The binder covered a largely helical surface of an iron-sulfur cluster assembly protein from Trypanosoma, where aromatic and aliphatic side chains lie among charged and polar ones. The binder was a 94-residue helical minibinder, and each variant was ranked against the current lead, the best design up to that point. Structures and outcomes were computed, not measured: each effect on binding reflects how a predictive model judged the interface.

Target sequence: MTNTVKHSMARLRAKMLGAAKMFPDYNFRHYFVQHVKDQFVAMEKWGVEEQRRFLRQEGAKKLSEMRRMALVNRMYSSQPVFLDERAASKPSVTQEEEE

Starting binder sequence: SEQLKRELRSPEYIDMFRLFRIVLMRRIDAKIARAEAAGDAAGVRRFRRQKRNVLRFLLRQLRIISSILGGPQPEYDEIAAAAEADLAEALAAS

Modelled complex:
């Protein structure tokens, strides 16, 4: 089996993580970073031919979708809203981070 | 903008919210269970608070989306109903 597939998967993983880190909202950003990691762990268990097919048929599409979702999050998350008492709360998601 | 609305109606974006709830609830519940098994009462309280906060965040995002789209959306409403049920359960456990 070739290291070319392994190298291409690692490169796609890095690009996917870069895209996930572009989510402006911490809660979505944390979720998508972990989601990308989990997807690539699962794909490491695939045979080489399945990984090759994913790289050929899905990889660029998935990367584009991640970038678009992050952009959409920025577009609506910057919208001003009248907040109720929740405006005083601390960061609202996963206050327990990896230590 | 019409591009924003088109994206928010896309199956991919709706699925993002569906998976967000399911995966994060599963992960936080696992953290609670581990803290319980370890006898870490402070950790249990902390992770239960995190669970409530995640659900409130999700519900706020869904309200913003419904406002942008000008009314109810069945797929987003399904996610919101599930999140409200999770939140009610989490509040009762507190």
């Amino acid at each position: 089996m070739t290291n070319t597939v392994k190298h291409s998967m690692a490169r796609l993983r890095a690009k996917m993580l870069g895209a996930a880190k572009m989510f402006p909202d911490y809660n979505f950003r944390h979720y998508f970073v972990q989601h990308v990691k989990d997807q690539f762990v699962a794909m490491e268990k695939w045979g080489v031919e399945e990984q090759r097919r994913f790289l050929r048929q899905e990889g660029a599409k998935k990367l584009s979708e991640m970038r678009r979702m992050a952009l959409v999050n920025r577009m609506y998350s910057s919208q001003p809203v009248f907040l109720d008492e929740r405006a005083a709360s601390k960061p609202s998601v996963t206050q327990e981070e990896e230590e | 903008s019409e591009q924003l609305k088109r994206e928010l109606r896309s199956p991919e974006y709706i699925d993002m919210f569906r998976l967000f709830r399911i995966v994060l609830m599963r992960r936080i519940d696992a953290k609670i269970a581990r803290a319980e098994a370890a006898g870490d009462a402070a950790g249990v309280r902390r992770f239960r608070r995190q669970k409530r906060n995640v659900l409130r965040f999700l519900l706020r995002q869904l309200r913003i989306i419904s406002s942008i789209l000008g009314g109810p959306q069945p797929e987003y409403d399904e996610i919101a109903a599930a999140a409200e049920a999770d939140l009610a359960e989490a509040l009762a456990a507190s």

## Round 1: F20D/F57H

The predicted binding call for F20D/F57H was a loss. Binder F20 had rested against target N27, F28 and Y31, and binder F57 against target D25, N27 and F28. The variant could not be placed reliably. Polar replacements probably suited this aromatic patch poorly, though neither swap was tested alone.

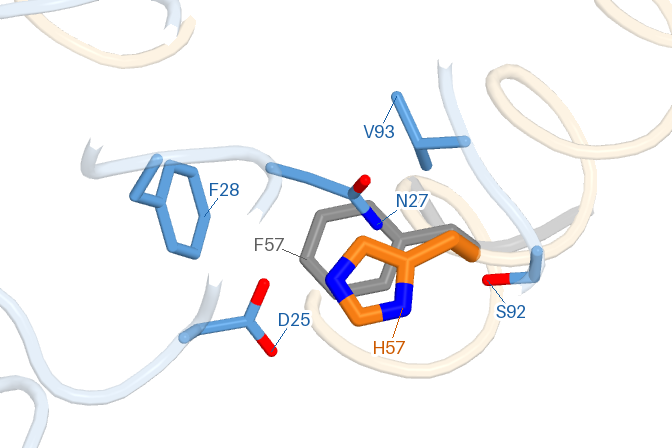
F57H overlaid on the earlier pose near target D25, N27 and F28, with the old side chain gray, the new one orange and target residues blue. Throughout, dashed lines are the polar contacts of just the one model drawn; the description keeps to bonds found in a majority of the models.

## Round 2: M16R/F17W

The M16R/F17W variant's modelled grip was looser than before. Binder M16 had met target F32 and M69, while binder F17 met target F28. No dependable pose emerged. A charge among nonpolar neighbours, a bulkier ring, or both may have been responsible.

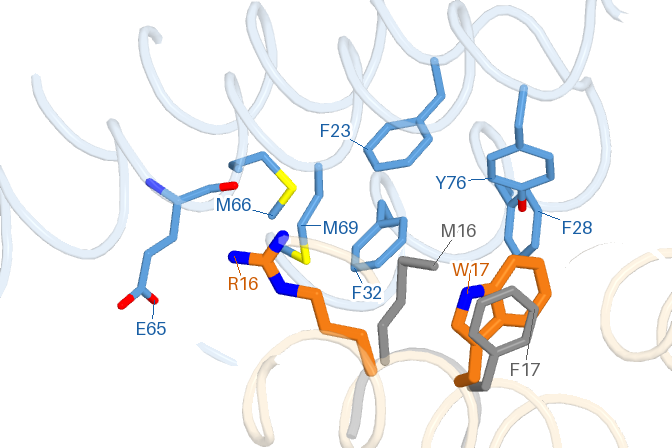
M16R/F17W overlaid on the earlier pose near target F28, F32 and M69.

## Round 3: L4K/E7L

As far as predicted binding went, L4K/E7L was detrimental. Binder L4 had covered target M75, and binder E7 had touched target V72 and formed a salt bridge with target R68. The new pose was uncertain, but leucine cannot form that bridge, and lysine is a less natural partner for methionine.

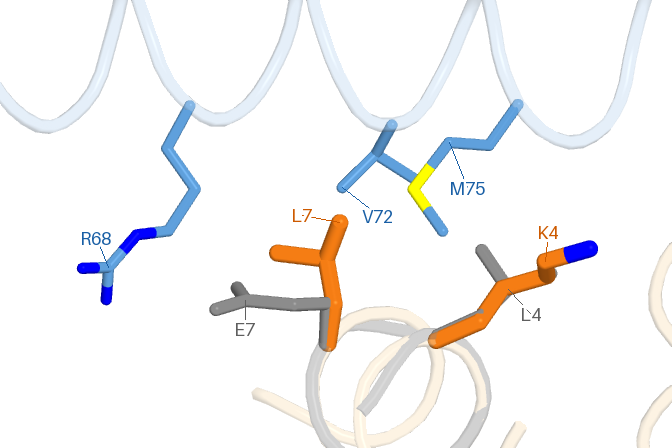
L4K/E7L overlaid on the earlier pose near target R68, V72 and M75.

## Round 4: R27M/F47V

The computed call for R27M/F47V was a loss in binding. Binder R27 had only grazed target H30 and Q34, and binder F47 had no consistent partner on the target. The variant lacked a reliable pose, and these sparse contacts did not explain the result.

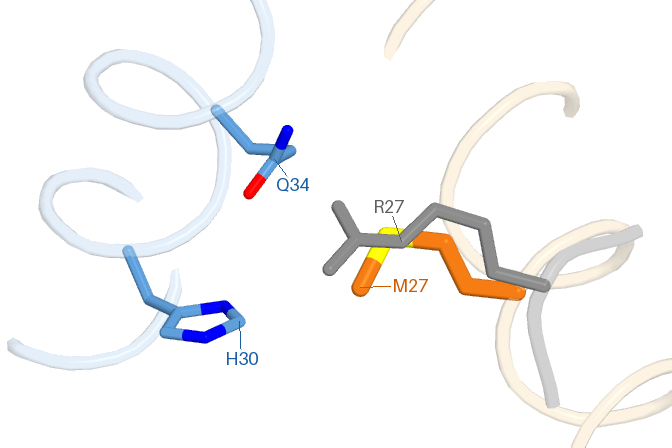
R27M overlaid on the earlier pose near target H30 and Q34.

## Round 5: F47I

The F47I variant's predicted grip was about as tight as before. Neither side chain engaged the target steadily, and a new contact between binder R63 and target L83 brought no evident benefit. The starting design remained the current lead.

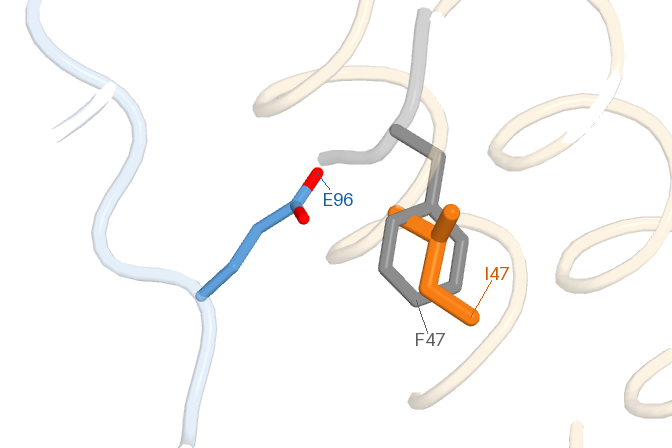
F47I shown with target E96.

## Round 6: Y13F/F17M

For modelled binding, Y13F/F17M was highly beneficial, and the variant became the current lead. Binder residue 13 still met target M69, V72 and Y76, and binder residue 17 still met target F28. The pose shifted, however, and binder E12 no longer lay close to the like charge of target E65. Removing a hydroxyl from nonpolar surroundings, or exchanging a rigid ring for flexible methionine, may have improved the fit; their contributions could not be separated.

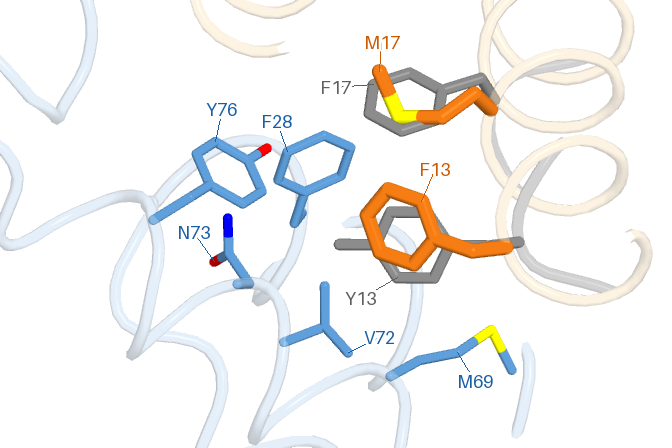
Y13F/F17M shown with target F28, M69, V72 and Y76.

## Round 7: E12L

The predicted binding call for E12L was a large loss. Binder E12 had only brushed target M69, and the leucine variant had no trustworthy pose. So light a contact did not account for the setback in this sequence background.

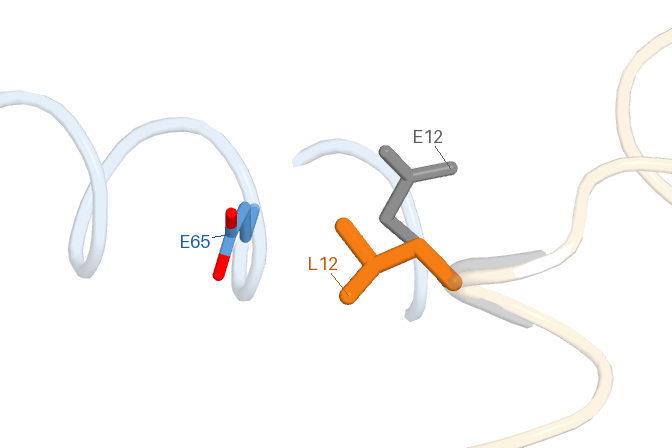
E12L overlaid on the earlier pose near target E65.

## Round 8: E7Q/I68W

The E7Q/I68W variant's computed grip was far looser than before. Binder E7 had paired with target R68, and binder I68 had leaned on target Y76. The variant's placement was uncertain. Glutamine lacks the charge for a salt bridge and tryptophan needs more room than isoleucine, so either could have contributed.

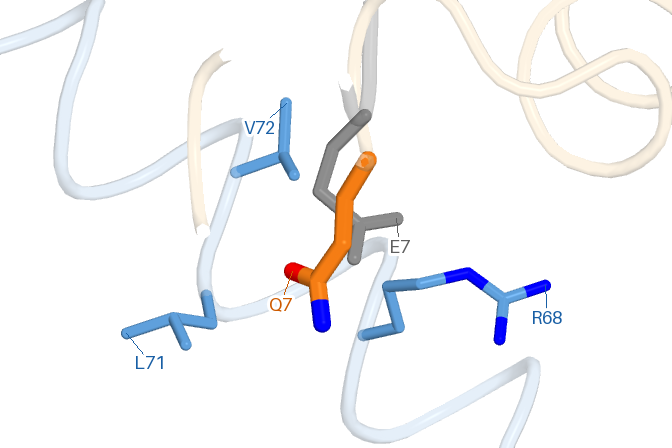
E7Q shown with target R68, L71 and V72.

## Round 9: M16F

As far as predicted binding went, M16F was strongly detrimental. Binder M16 had nestled against target F28 and F32, whereas the variant found no reliable pose. With the neighbouring side chains unchanged, a rigid ring may have been unable to fit where methionine could bend.

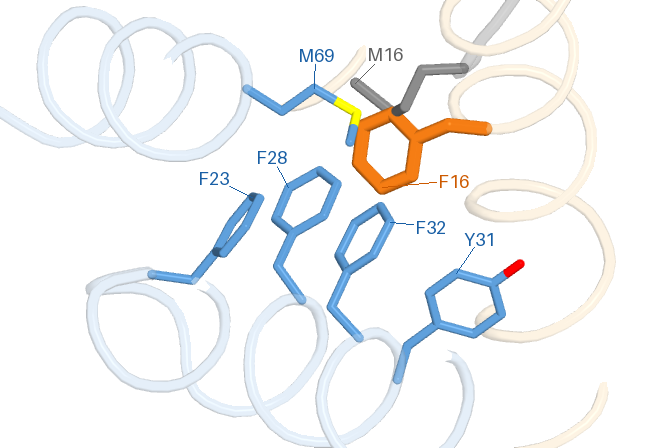
M16F shown with target F23, F28, F32 and M69.

## Round 10: F20E/R60K

The modelled binding call for F20E/R60K was a large loss. Binder F20 had covered target N27, F28 and Y31, while binder R60 had no lasting contact. No convincing pose resulted. As in round 1, an acid in place of the ring was the likelier cause, though it was not isolated.

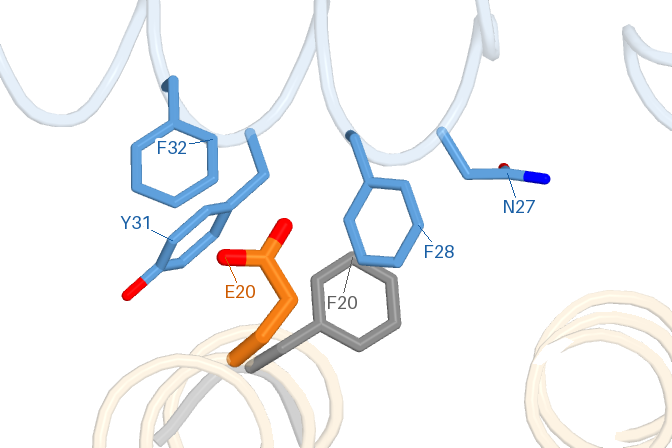
F20E overlaid on the earlier pose near target N27, F28 and Y31.

## Round 11: L24M

The L24M variant's predicted grip was tighter than before, making it the current lead. Like the leucine, binder M24 lay against target Y31, but the pose moved and binder K31 reached target E97. The longer, unbranched side chain may have let the helix settle more comfortably against the ring.

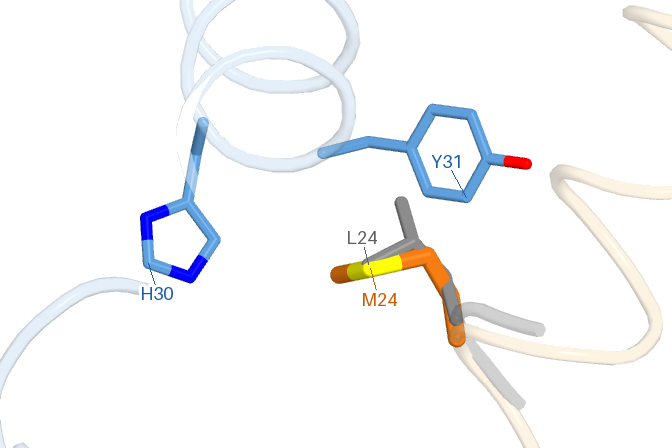
L24M shown with target H30 and Y31.

## Round 12: E12L/L19D

For computed binding, E12L/L19D was beneficial, and both swaps joined the current lead. Where binder E12 had grazed target M69, leucine now packed against target E65, R68 and M69, plausibly using the hydrocarbon portions of the charged side chains. Binder M16 also gained target F23, while binder residue 19 only skimmed target Y31 before and after. E12L had fared badly in round 7, so its effect apparently depended on L24M, L19D or both.

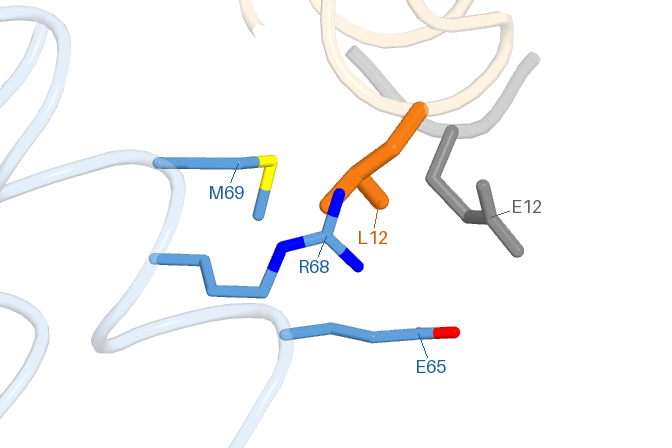
E12L shown with target E65, R68 and M69.

## Round 13: R60H

The predicted binding call for R60H was essentially no change, and the swap was not kept. Binder R60 had no steady partner and histidine only brushed target A87, consistent with a peripheral position.

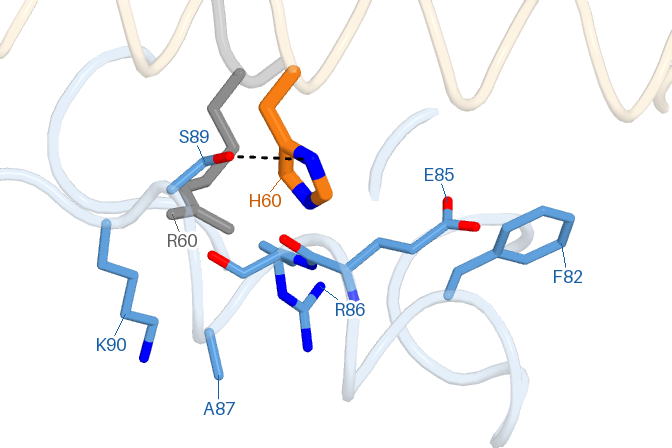
R60H shown with target F82, R86 and A87.

## Round 14: R60Y

The R60Y variant's modelled grip was not appreciably tighter or looser. Unlike arginine, the tyrosine rested on target P91, and the pose shifted. An added contact need not improve an interface, and the current lead kept R60.

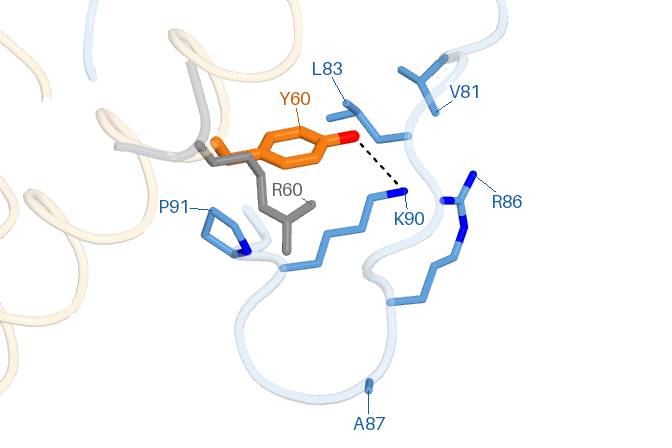
R60Y shown with target L83, A87 and P91.

## Round 15: F13I/M16Y

As far as predicted binding went, F13I/M16Y was about neutral and was not carried forward. Binder I13 kept target M69 and V72 but lost Y76; binder Y16 kept target F28, F32 and M69 but lost F23. In the shifted pose, target Y76 met binder M17 instead of I64, and binder L8 left target V72. The contrast with round 9 suggested that a smaller residue 13 might make room for a ring at 16, although the rings also differed.

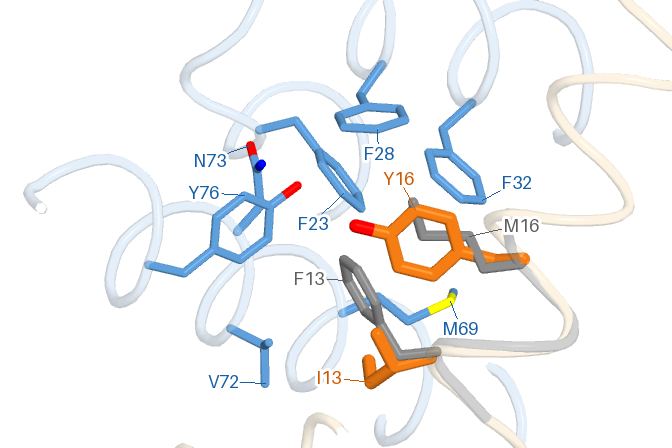
F13I/M16Y shown with target F28, F32, M69, V72 and Y76.

## Round 16: L12S

The computed binding call for L12S was a loss. Binder L12 had engaged target E65, R68 and M69, but serine only grazed M69. The pose moved, and binder M16 lost target F23. In this background, serine was probably too small and polar to replace leucine's packing.

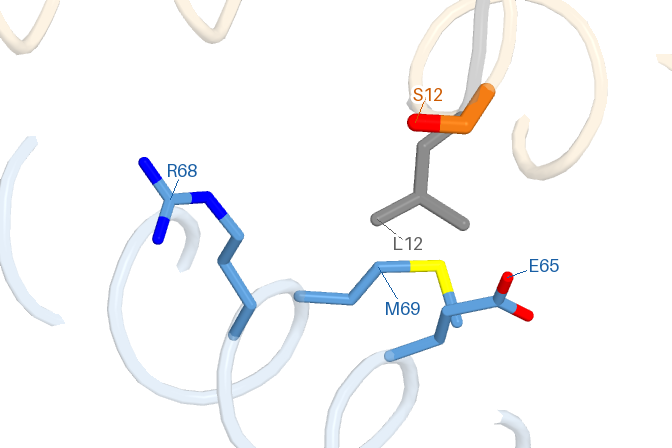
L12S shown with target E65, R68 and M69.

## The resulting design

The best design was the round 12 variant, carrying E12L/Y13F/F17M/L19D/L24M. Its predicted binding ranked far above that of the start, and its interface was modelled with confidence.

Final binder sequence: SEQLKRELRSPLFIDMMRDFRIVMMRRIDAKIARAEAAGDAAGVRRFRRQKRNVLRFLLRQLRIISSILGGPQPEYDEIAAAAEADLAEALAAS

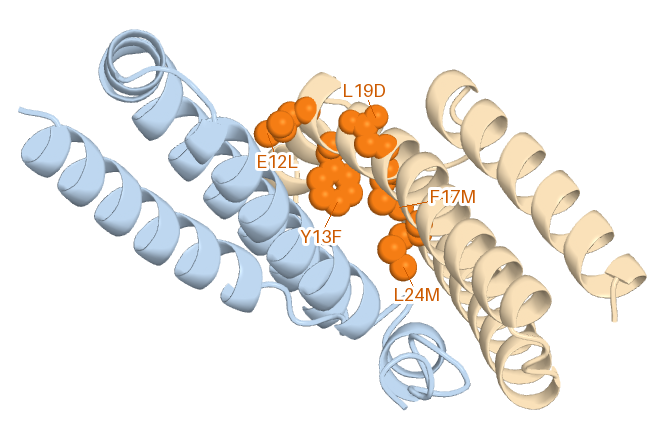
The whole final complex, with the target pale blue, the binder pale orange and side chains that differ from the start as orange spheres.

## What the target wants

The predictions favored a nonpolar binder face spanning two patches. Around target F28, Y31 and F32, they favored rings at binder F20 and F57, supported by V23 and flexible methionines at 16, 17 and 24. Around target M69, V72, M75 and Y76, they favored binder F13 among the aliphatic L4, L8, I64 and I68. Leucine at binder position 12 was favored only in the background containing D19 and M24.

Polar contacts completed the modelled interface: binder E7 and R27 formed salt bridges with target R68 and D38, respectively, and binder Q61 hydrogen-bonded to target Y76. Single swaps at binder positions 47 and 60 made little difference.

On the binder, the predictions disfavored serine in place of L12 and phenylalanine at 16 alongside F13. They also disfavored variants with an acid at 20, a positive charge at 4 or 16, or no charge at 7 or 27, although those warnings came from paired swaps and are less certain.